# Redesigning a minibinder against FlbD

The target was the bacterial flagellar protein FlbD.

Target sequence: MIMLTKFNSKTNKKGEFVLNAEIIESIEETPDTVVTLTNGKKLIVEEPMEEIVKRTIKYRRALHQN

Starting minibinder: QSLAEELKSALFLFIERYPDILAPLGIDKEPIRRAESPKDALRVENILRRQILRQARRAAKKGDEAERRQYETLDTILQIYIQDVLEDQ

A model of the two together, with the target as the first chain:
């Protein structure tokens, strides 16, 4: 699980949420970061692609060190 | 707010968020202002999507894959803006 910040375009507000990194299908960046999930759902998140990748790697490493 | 007003608001917010990438398209806001029904607002969305995707095709013809992808992502973002309104029921 990784924490990300979802942008809600209707309210122009952002909120933290927890995502299973294993269901991320693809990440697009520019003009904003769009995460596509394996079920086809698409989210706009505040984090840049590089940060999402870092959090995914850190999560996987923490699982193996415990 | 009515569904029509929420959809119009989403279209304005989208346009206002991406002014630099949308500037070459010459977006006309008047059809958004004139929309009176959800159907009108969704018709405006479709027109805007066609304009955005035309830019992606122009970039592909130039071999500019970064620009093509940028416009395709922008089209996806527009769809998310509209879907966020429709799902907030």
């Amino acid at each position: 699980m990784i924490m990300l910040t979802k942008f809600n375009s209707k309210t122009n507000k952002k909120g933290e949420f927890v995502l299973n990194a294993e269901i991320i299908e693809s990440i697009e960046e520019t003009p904003d970061t769009v995460v596509t999930l394996t079920n086809g759902k698409k989210l706009i998140v505040e984090e840049p692609m590089e940060e999402i990748v870092k959090r995914t790697i850190k999560y996987r490493r923490a699982l193996h060190q415990n | 707010q009515s569904l029509a007003e929420e959809l119009k608001s989403a279209l304005f917010l989208f346009i206002e968020r991406y002014p630099d990438i949308l500037a070459p398209l010459g977006i006309d806001k008047e059809p958004i202002r004139r929309a009176e029904s959800p159907k009108d607002a969704l018709r405006v969305e479709n027109i805007l999507r066609r304009q955005i995707l035309r830019q992606a095709r122009r970039a592909a013809k130039k071999g500019d894959e970064a620009e093509r992808r940028q416009y395709e992502t922008l089209d996806t973002i527009l769809q998310i803006y509209i879907q966020d309104v429709l799902e907030d029921q």

Every structure and binding outcome here is a computed prediction, not a measurement.

## Ile21 to Val and Thr73 to Asn

Against the starting design, Ile21 to Val with Thr73 to Asn was predicted to make a better binder. In the binder's fifth helix, Thr73 had hydrogen-bonded to target Glu28 and touched Thr30 and Pro31. Asn73 lay against target Glu28 and Val34 and hydrogen-bonded to the backbone of Thr30 and Asp32, a job that suits an amide.

In the second helix, Val21 reached target Pro31, where Ile21 had made no lasting contact. Binder Arg69 also gained a salt bridge to target Glu28. This design became the reference.

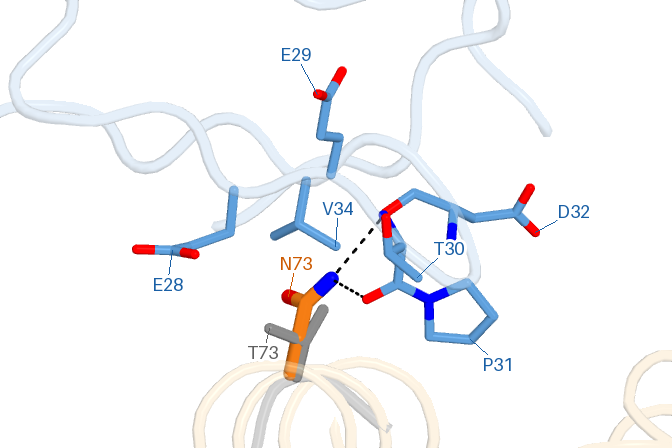
Thr73 to Asn beside target Glu28 to Asp32 and Val34, with the old side chain gray, the new one orange and target residues blue. Here and below, any dashes link polar atoms that lie close in one sampled model; the description keeps to bonds found in a majority of the models.

## Gln70 to Leu and Asn73 to Leu

For Gln70 to Leu with Asn73 to Leu, the computed result was a large loss of binding relative to the reference. No reliable binding pose emerged. Gln70, also in the fifth helix, had rested on target Thr30. Leucine cannot reproduce Asn73's side-chain hydrogen bonds, though either substitution could have been responsible.

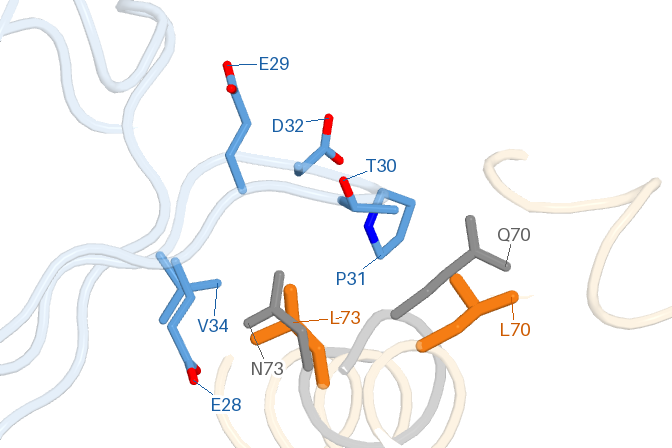
Gln70 to Leu and Asn73 to Leu near target Glu28, Thr30 and Asp32.

## Arg17 to Ile and Asn73 to Phe

Arg17 to Ile with Asn73 to Phe sharply lowered predicted affinity, and the binder could not be placed with confidence. Arg17, in the first helix, had touched target Phe7 and formed salt bridges with Asp32 and Glu46. Isoleucine offers those acids no charge, while phenylalanine replaced a small amide with a bulky ring.

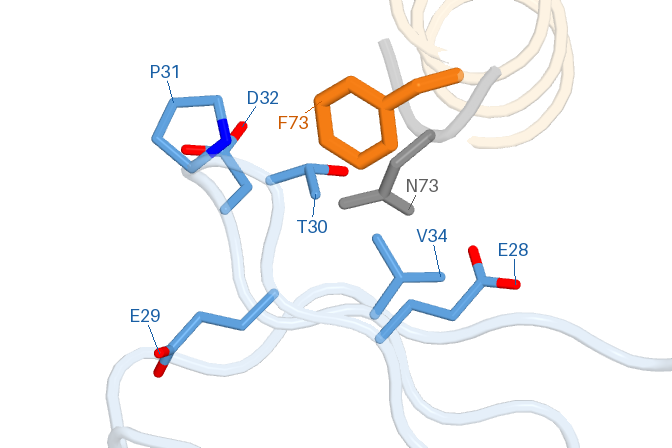
Asn73 to Phe among target Glu28, Thr30, Asp32 and Val34.

## Glu6 to Trp and Tyr18 to Gln

Taking on Glu6 to Trp and Tyr18 to Gln brought a large predicted loss of binding, with no dependable pose. Glu6, in the first helix, had paired with target Lys10. Tyr18, in the following loop, had covered target Pro31 and Asp32 and hydrogen-bonded to the latter. Losing the charge pair or the ring against proline may have mattered.

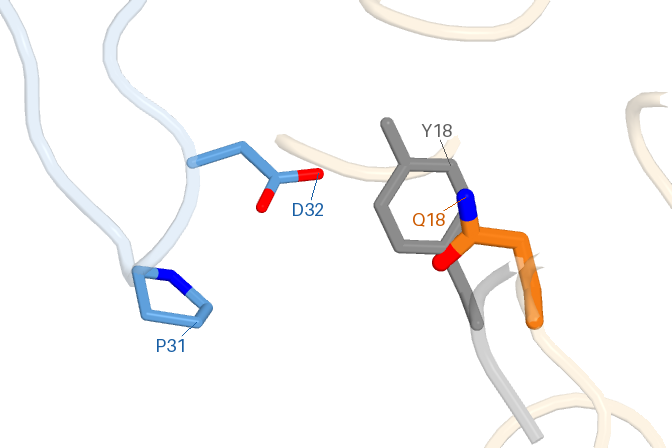
Tyr18 to Gln beside target Pro31 and Asp32.

## Glu6 to Met and Ile77 to Leu

Against the reference, Glu6 to Met with Ile77 to Leu was predicted to leave a much poorer binder. Met6 touched target Lys10 but could not form the salt bridge. In the fifth helix, Ile77 had contacted target Pro31, Asp32, Val34 and Ile44, whereas Leu77 kept only Val34 and Ile44. Both side chains are hydrophobic, so the position of the branch may matter here.

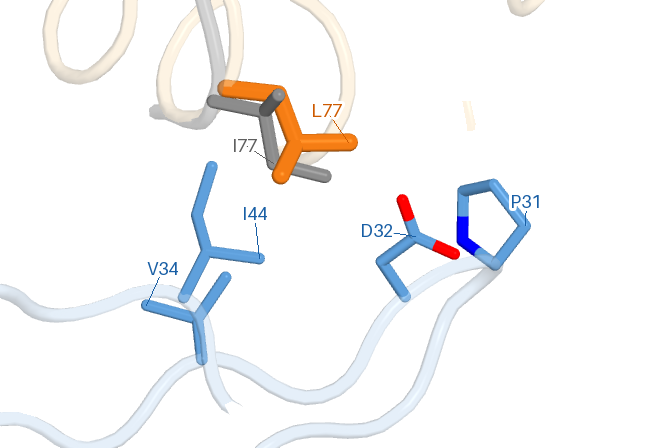
Ile77 to Leu with target Pro31, Asp32, Val34 and Ile44.

## Asn73 to Tyr and Ile80 to Tyr

With Asn73 to Tyr and Ile80 to Tyr, modelled binding fell far below the reference. The complex had no convincing arrangement. Ile80, further along the fifth helix, had nestled against target Val34, Lys42 and Ile44. Two large rings may have crowded a face that fitted with smaller side chains.

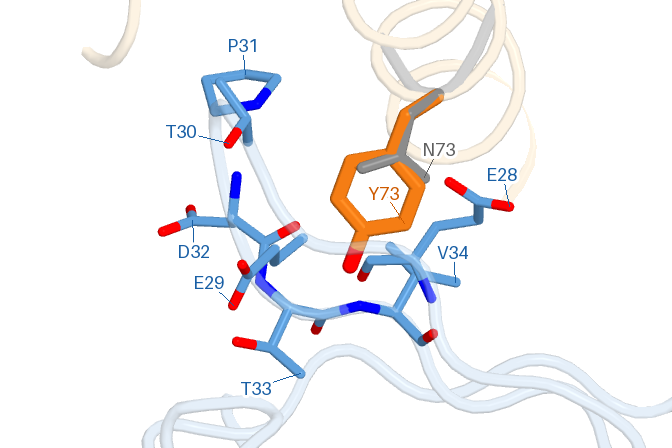
Asn73 to Tyr, overlaid on the reference pose, near target Glu28 to Val34.

## Gln70 to Trp and Asp88 to Trp

Gln70 to Trp with Asp88 to Trp kept predicted affinity about the same. Trp70 added target Pro31 to the existing Thr30 contact. At the end of the fifth helix, Trp88 still touched target Lys10 but lacked aspartate's salt bridge. Binder Asp84 traded a hydrogen bond to target Ser9 for a salt bridge to Lys6. Gains and losses may have cancelled, and the reference stayed as it was.

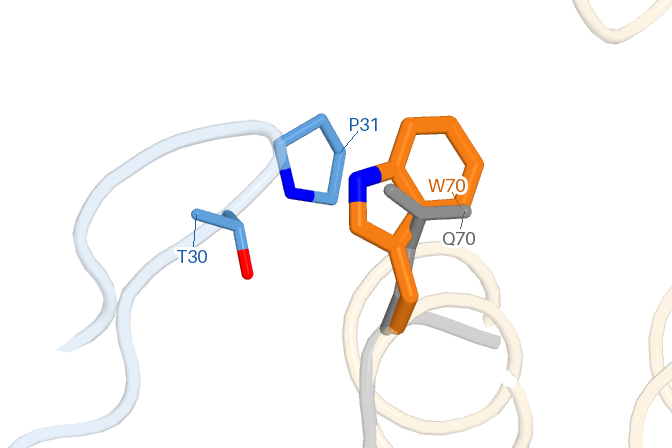
Gln70 to Trp beside target Thr30 and Pro31.

## Leu13 to Gly and Tyr18 to Glu

Adopting Leu13 to Gly and Tyr18 to Glu meant a steep drop in predicted binding, and the pose became uncertain. Leu13 had only grazed target Ser9, Lys10 and Asn12, but glycine can destabilize a helix such as the binder's first. Glu18 swapped the ring for a negative charge at a position that had faced target Asp32.

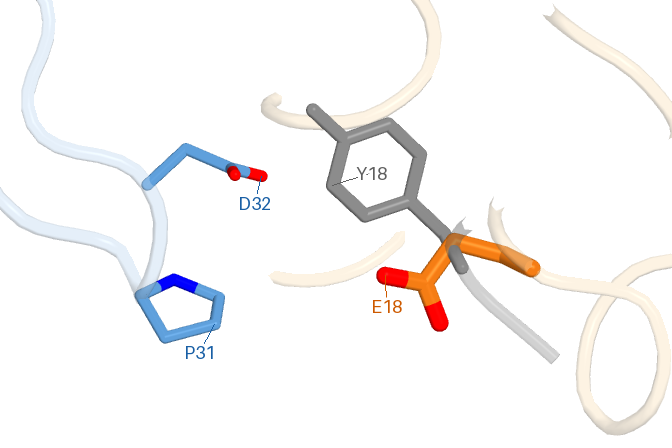
Tyr18 to Glu near target Pro31 and Asp32.

## Arg17 to Leu and Gln70 to His

Arg17 to Leu with Gln70 to His was predicted to give a far weaker binder than the reference, without a trustworthy pose. His70 altered the side chain that had met target Thr30. Leu17, like isoleucine earlier, could not pair with target Asp32 or Glu46, which suggests a role for arginine's charge.

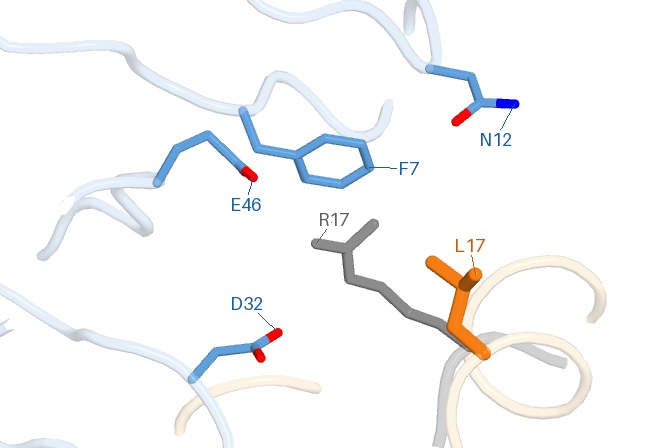
Arg17 to Leu with target Phe7, Asn12, Asp32 and Glu46.

## Tyr18 to Lys and Asn73 to Glu

For Tyr18 to Lys with Asn73 to Glu, the computed result was a large loss of binding. Lys18 formed a salt bridge with target Asp32 but gave up tyrosine's contact with Pro31, and binder Arg17 lost its own bridge to Asp32. Glu73 hydrogen-bonded to target Thr30 yet sat close to Asp32, where like charges probably repelled.

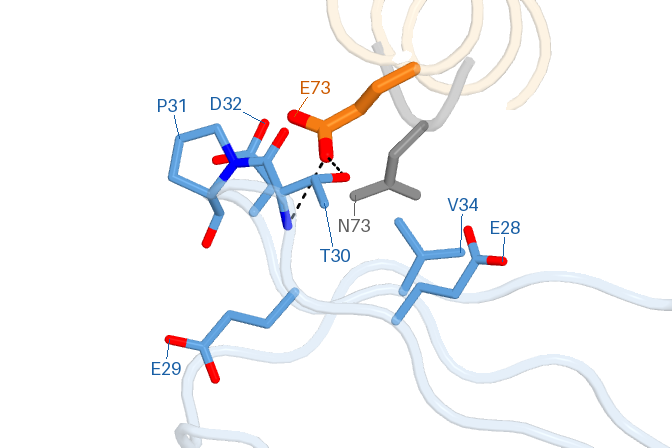
Asn73 to Glu near target Thr30 and Asp32.

## Asn73 to Leu and Ile80 to Gln

Asn73 to Leu with Ile80 to Gln greatly reduced predicted affinity and left the docking unresolved. Leucine again removed the amide that had bonded to the target backbone. Glutamine put a polar group where isoleucine had met target Val34 and Ile44, probably a poor match for those hydrophobic side chains.

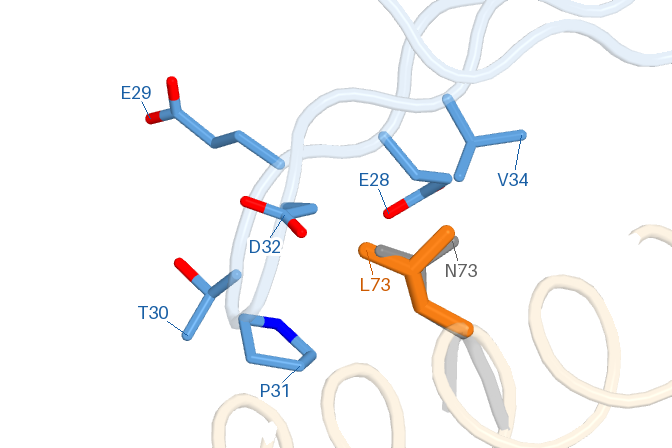
Asn73 to Leu, overlaid on the reference pose, near target Glu28, Thr30 and Asp32.

## Asn73 to Asp and Leu74 to Met

Taking on Asn73 to Asp and Leu74 to Met produced a large predicted loss of binding. Aspartate resembles asparagine in shape but cannot donate the same hydrogen bonds. It touched target Thr30 and brought a negative charge close to Glu28. Next door, Leu74 had rested on target Pro31, while Met74 only brushed Thr30. Binder Ile77 also lost touch with target Pro31 and Asp32.

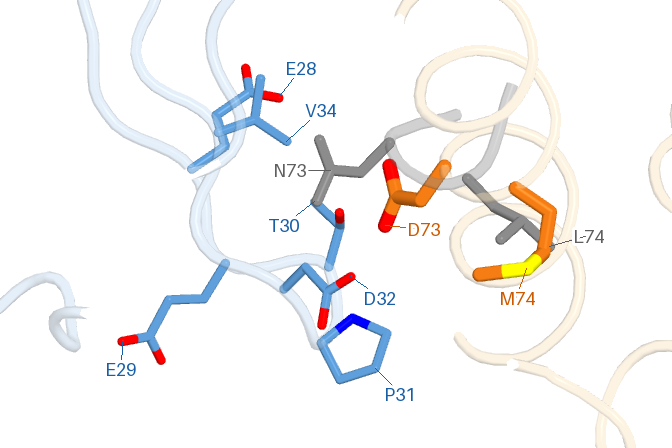
Asn73 to Asp and Leu74 to Met beside target Glu28, Thr30 and Pro31.

## Asn73 to Ser and Leu74 to Trp

Against the reference, Asn73 to Ser with Leu74 to Trp was predicted to bind much more weakly. The shorter Ser73 kept the hydrogen bond to target Thr30's backbone but not the one to Asp32's. Trp74 found no stable partner, and binder Tyr18 also came off target Pro31. The salt bridges from binder Glu6 and Arg69 disappeared too, suggesting a wider disturbance.

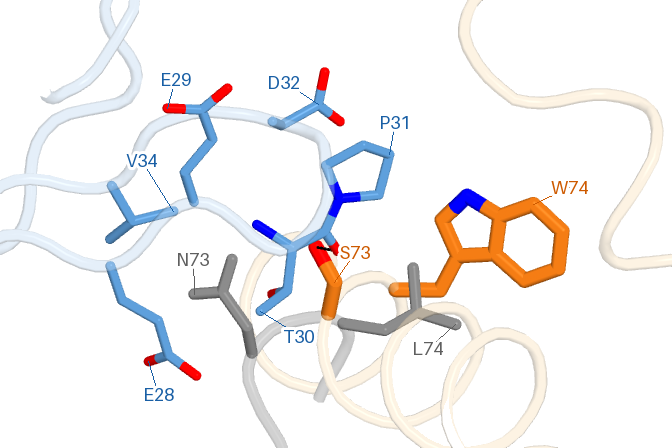
Asn73 to Ser and Leu74 to Trp near target Thr30, Pro31 and Asp32.

## Gln70 to Met and Asn73 to Ile

For Gln70 to Met with Asn73 to Ile, the computed result was a gain in binding over the reference. Met70 kept the contact with target Thr30. Ile73 gave up the backbone hydrogen bonds and lay against target Glu28, Thr30 and Pro31, perhaps helped by branching close to the backbone, as the original threonine does.

Binder Asp84 gained a salt bridge to target Lys6, while Arg17's bridge to target Asp32 and Arg69's to Glu28 were lost. The contacts do not clearly explain the gain. This design became the reference.

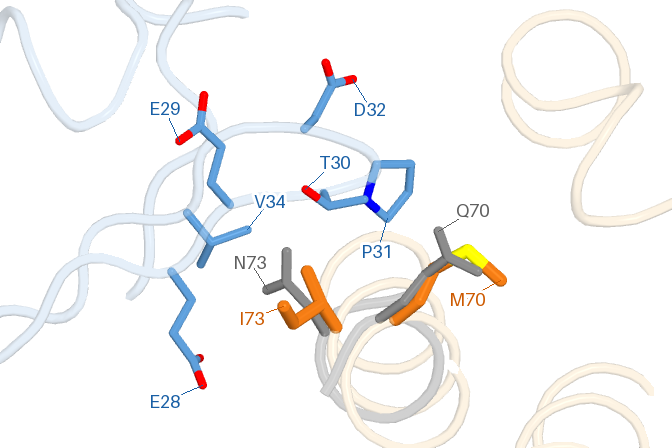
Gln70 to Met and Asn73 to Ile beside target Glu28, Thr30 and Pro31.

## Val21 to Ile and Tyr81 to Ile

Val21 to Ile with Tyr81 to Ile sharply lowered predicted affinity. Ile21 touched target Pro31, which Val21 did not do steadily in this reference. In the fifth helix, Ile81 retained tyrosine's contacts with target Phe7, Ser9 and Ile44, but the hydrogen bond from its backbone to Ser9 was gone. Binder Asp84 and Val85 also lost contacts with target Ser9 and Lys10, so the large ring may have helped seat this end of the helix.

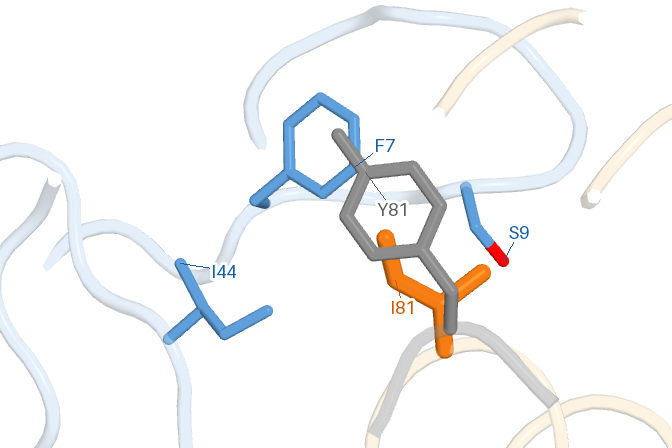
Tyr81 to Ile with target Phe7, Ser9 and Ile44.

## Ala10 to Lys and Tyr81 to His

Adopting Ala10 to Lys and Tyr81 to His led to a large predicted loss of binding, with no credible pose. Binder Ala10, in the first helix, had just skimmed target Ser9, and lysine added length and positive charge near the target's own Lys10. Histidine's smaller, more polar ring may have suited target Phe7 and Ile44 poorly.

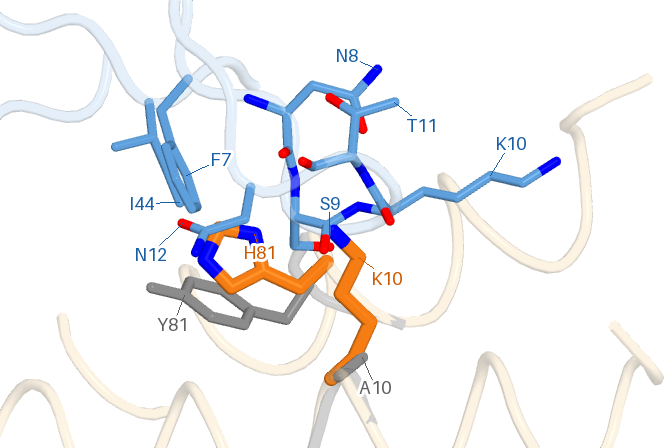
Ala10 to Lys and Tyr81 to His, overlaid on the reference pose, near target Phe7 to Asn12 and Ile44.

## Ile73 to Asn and Tyr81 to Phe

Against the reference, Ile73 to Asn with Tyr81 to Phe was predicted to make a better binder. Asn73 regained its backbone partners, target Thr30 and Asp32, and the salt bridges from binder Arg17 to target Asp32 and Arg69 to Glu28 returned. Phe81 preserved tyrosine's contacts with target Phe7, Ser9 and Ile44, including the backbone hydrogen bond, so the hydroxyl appeared dispensable. Both substitutions were carried forward, and their separate effects are unknown.

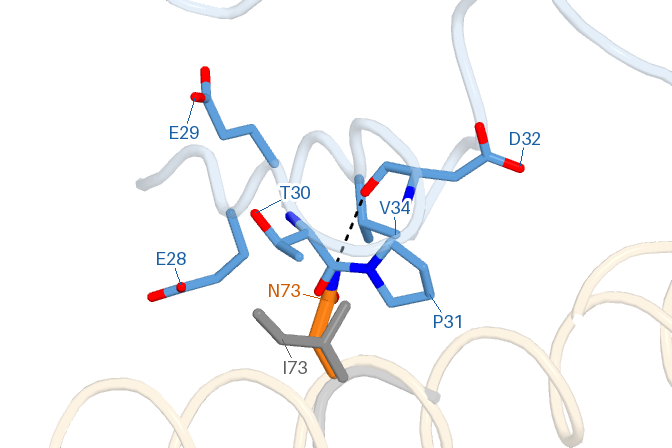
Ile73 to Asn among target Glu28, Thr30, Asp32 and Val34.

## Asn73 to Gln and Asp84 to Phe

With Asn73 to Gln and Asp84 to Phe, modelled binding dropped far below the reference, and no reliable pose was found. Glutamine's extra carbon may have carried the amide past its partners. Late in the fifth helix, Asp84 had hydrogen-bonded to the side chain and backbone of target Ser9, which a phenyl ring cannot do.

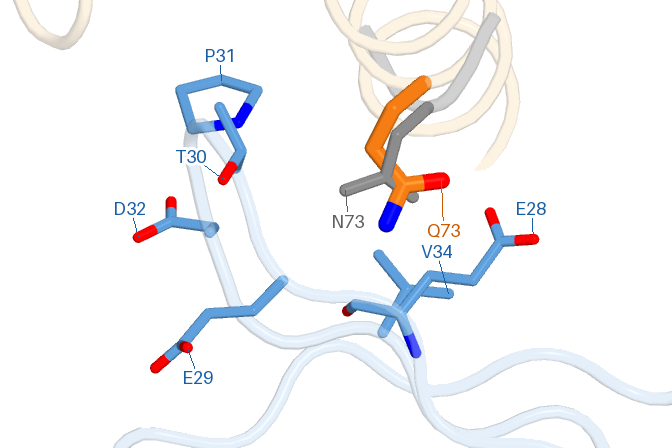
Asn73 to Gln near target Glu28, Thr30, Asp32 and Val34.

## What FlbD wants from a binder

The best design carried Ile21 to Val, Gln70 to Met, Thr73 to Asn and Tyr81 to Phe. It had a confidently modelled interface and was predicted to bind far better than the start.

Final sequence: QSLAEELKSALFLFIERYPDVLAPLGIDKEPIRRAESPKDALRVENILRRQILRQARRAAKKGDEAERRMYENLDTILQIFIQDVLEDQ

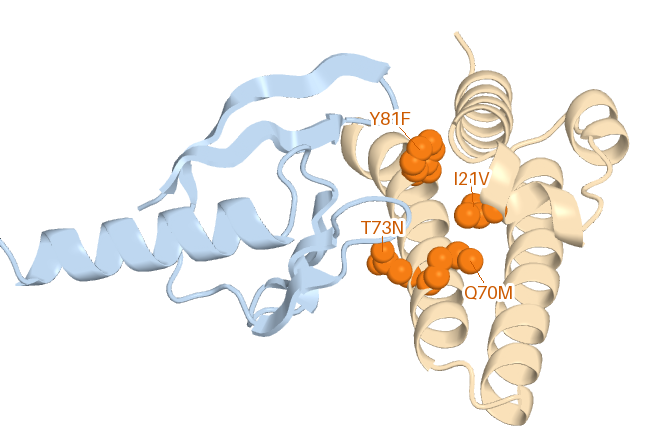
The final complex, with the target pale blue, the binder pale orange and side chains that differ from the start as orange spheres.

Substitutions always came in pairs, so preferences at single positions are inferences. The predictions favor a hydrophobic face on the binder's fifth helix, with Ile77 and Ile80 against target Val34 and Ile44, and a large aromatic ring, Phe or Tyr, at position 81 against target Phe7. They also favor surrounding target Pro31 with the binder's Tyr18, Val21, Met70 and Leu74.

At binder position 73, the predictions favor Asn, which hydrogen-bonded to the backbone of the target's Thr30 to Asp32 loop, although Ile also featured in an improved design. Around this core, the favored design paired binder Arg17 and Arg69 with target acids, Glu6 and Asp88 with target Lys10, and Asp84 with target Ser9.

The predictions argue against acids, aromatic rings, Leu, Ser or Gln at binder position 73, and against giving up Arg17's charge or Tyr18's ring. They also disfavor replacing Leu74, Ile77 or Ile80, where even the modest change of Ile77 to Leu was part of a design expected to bind much more weakly.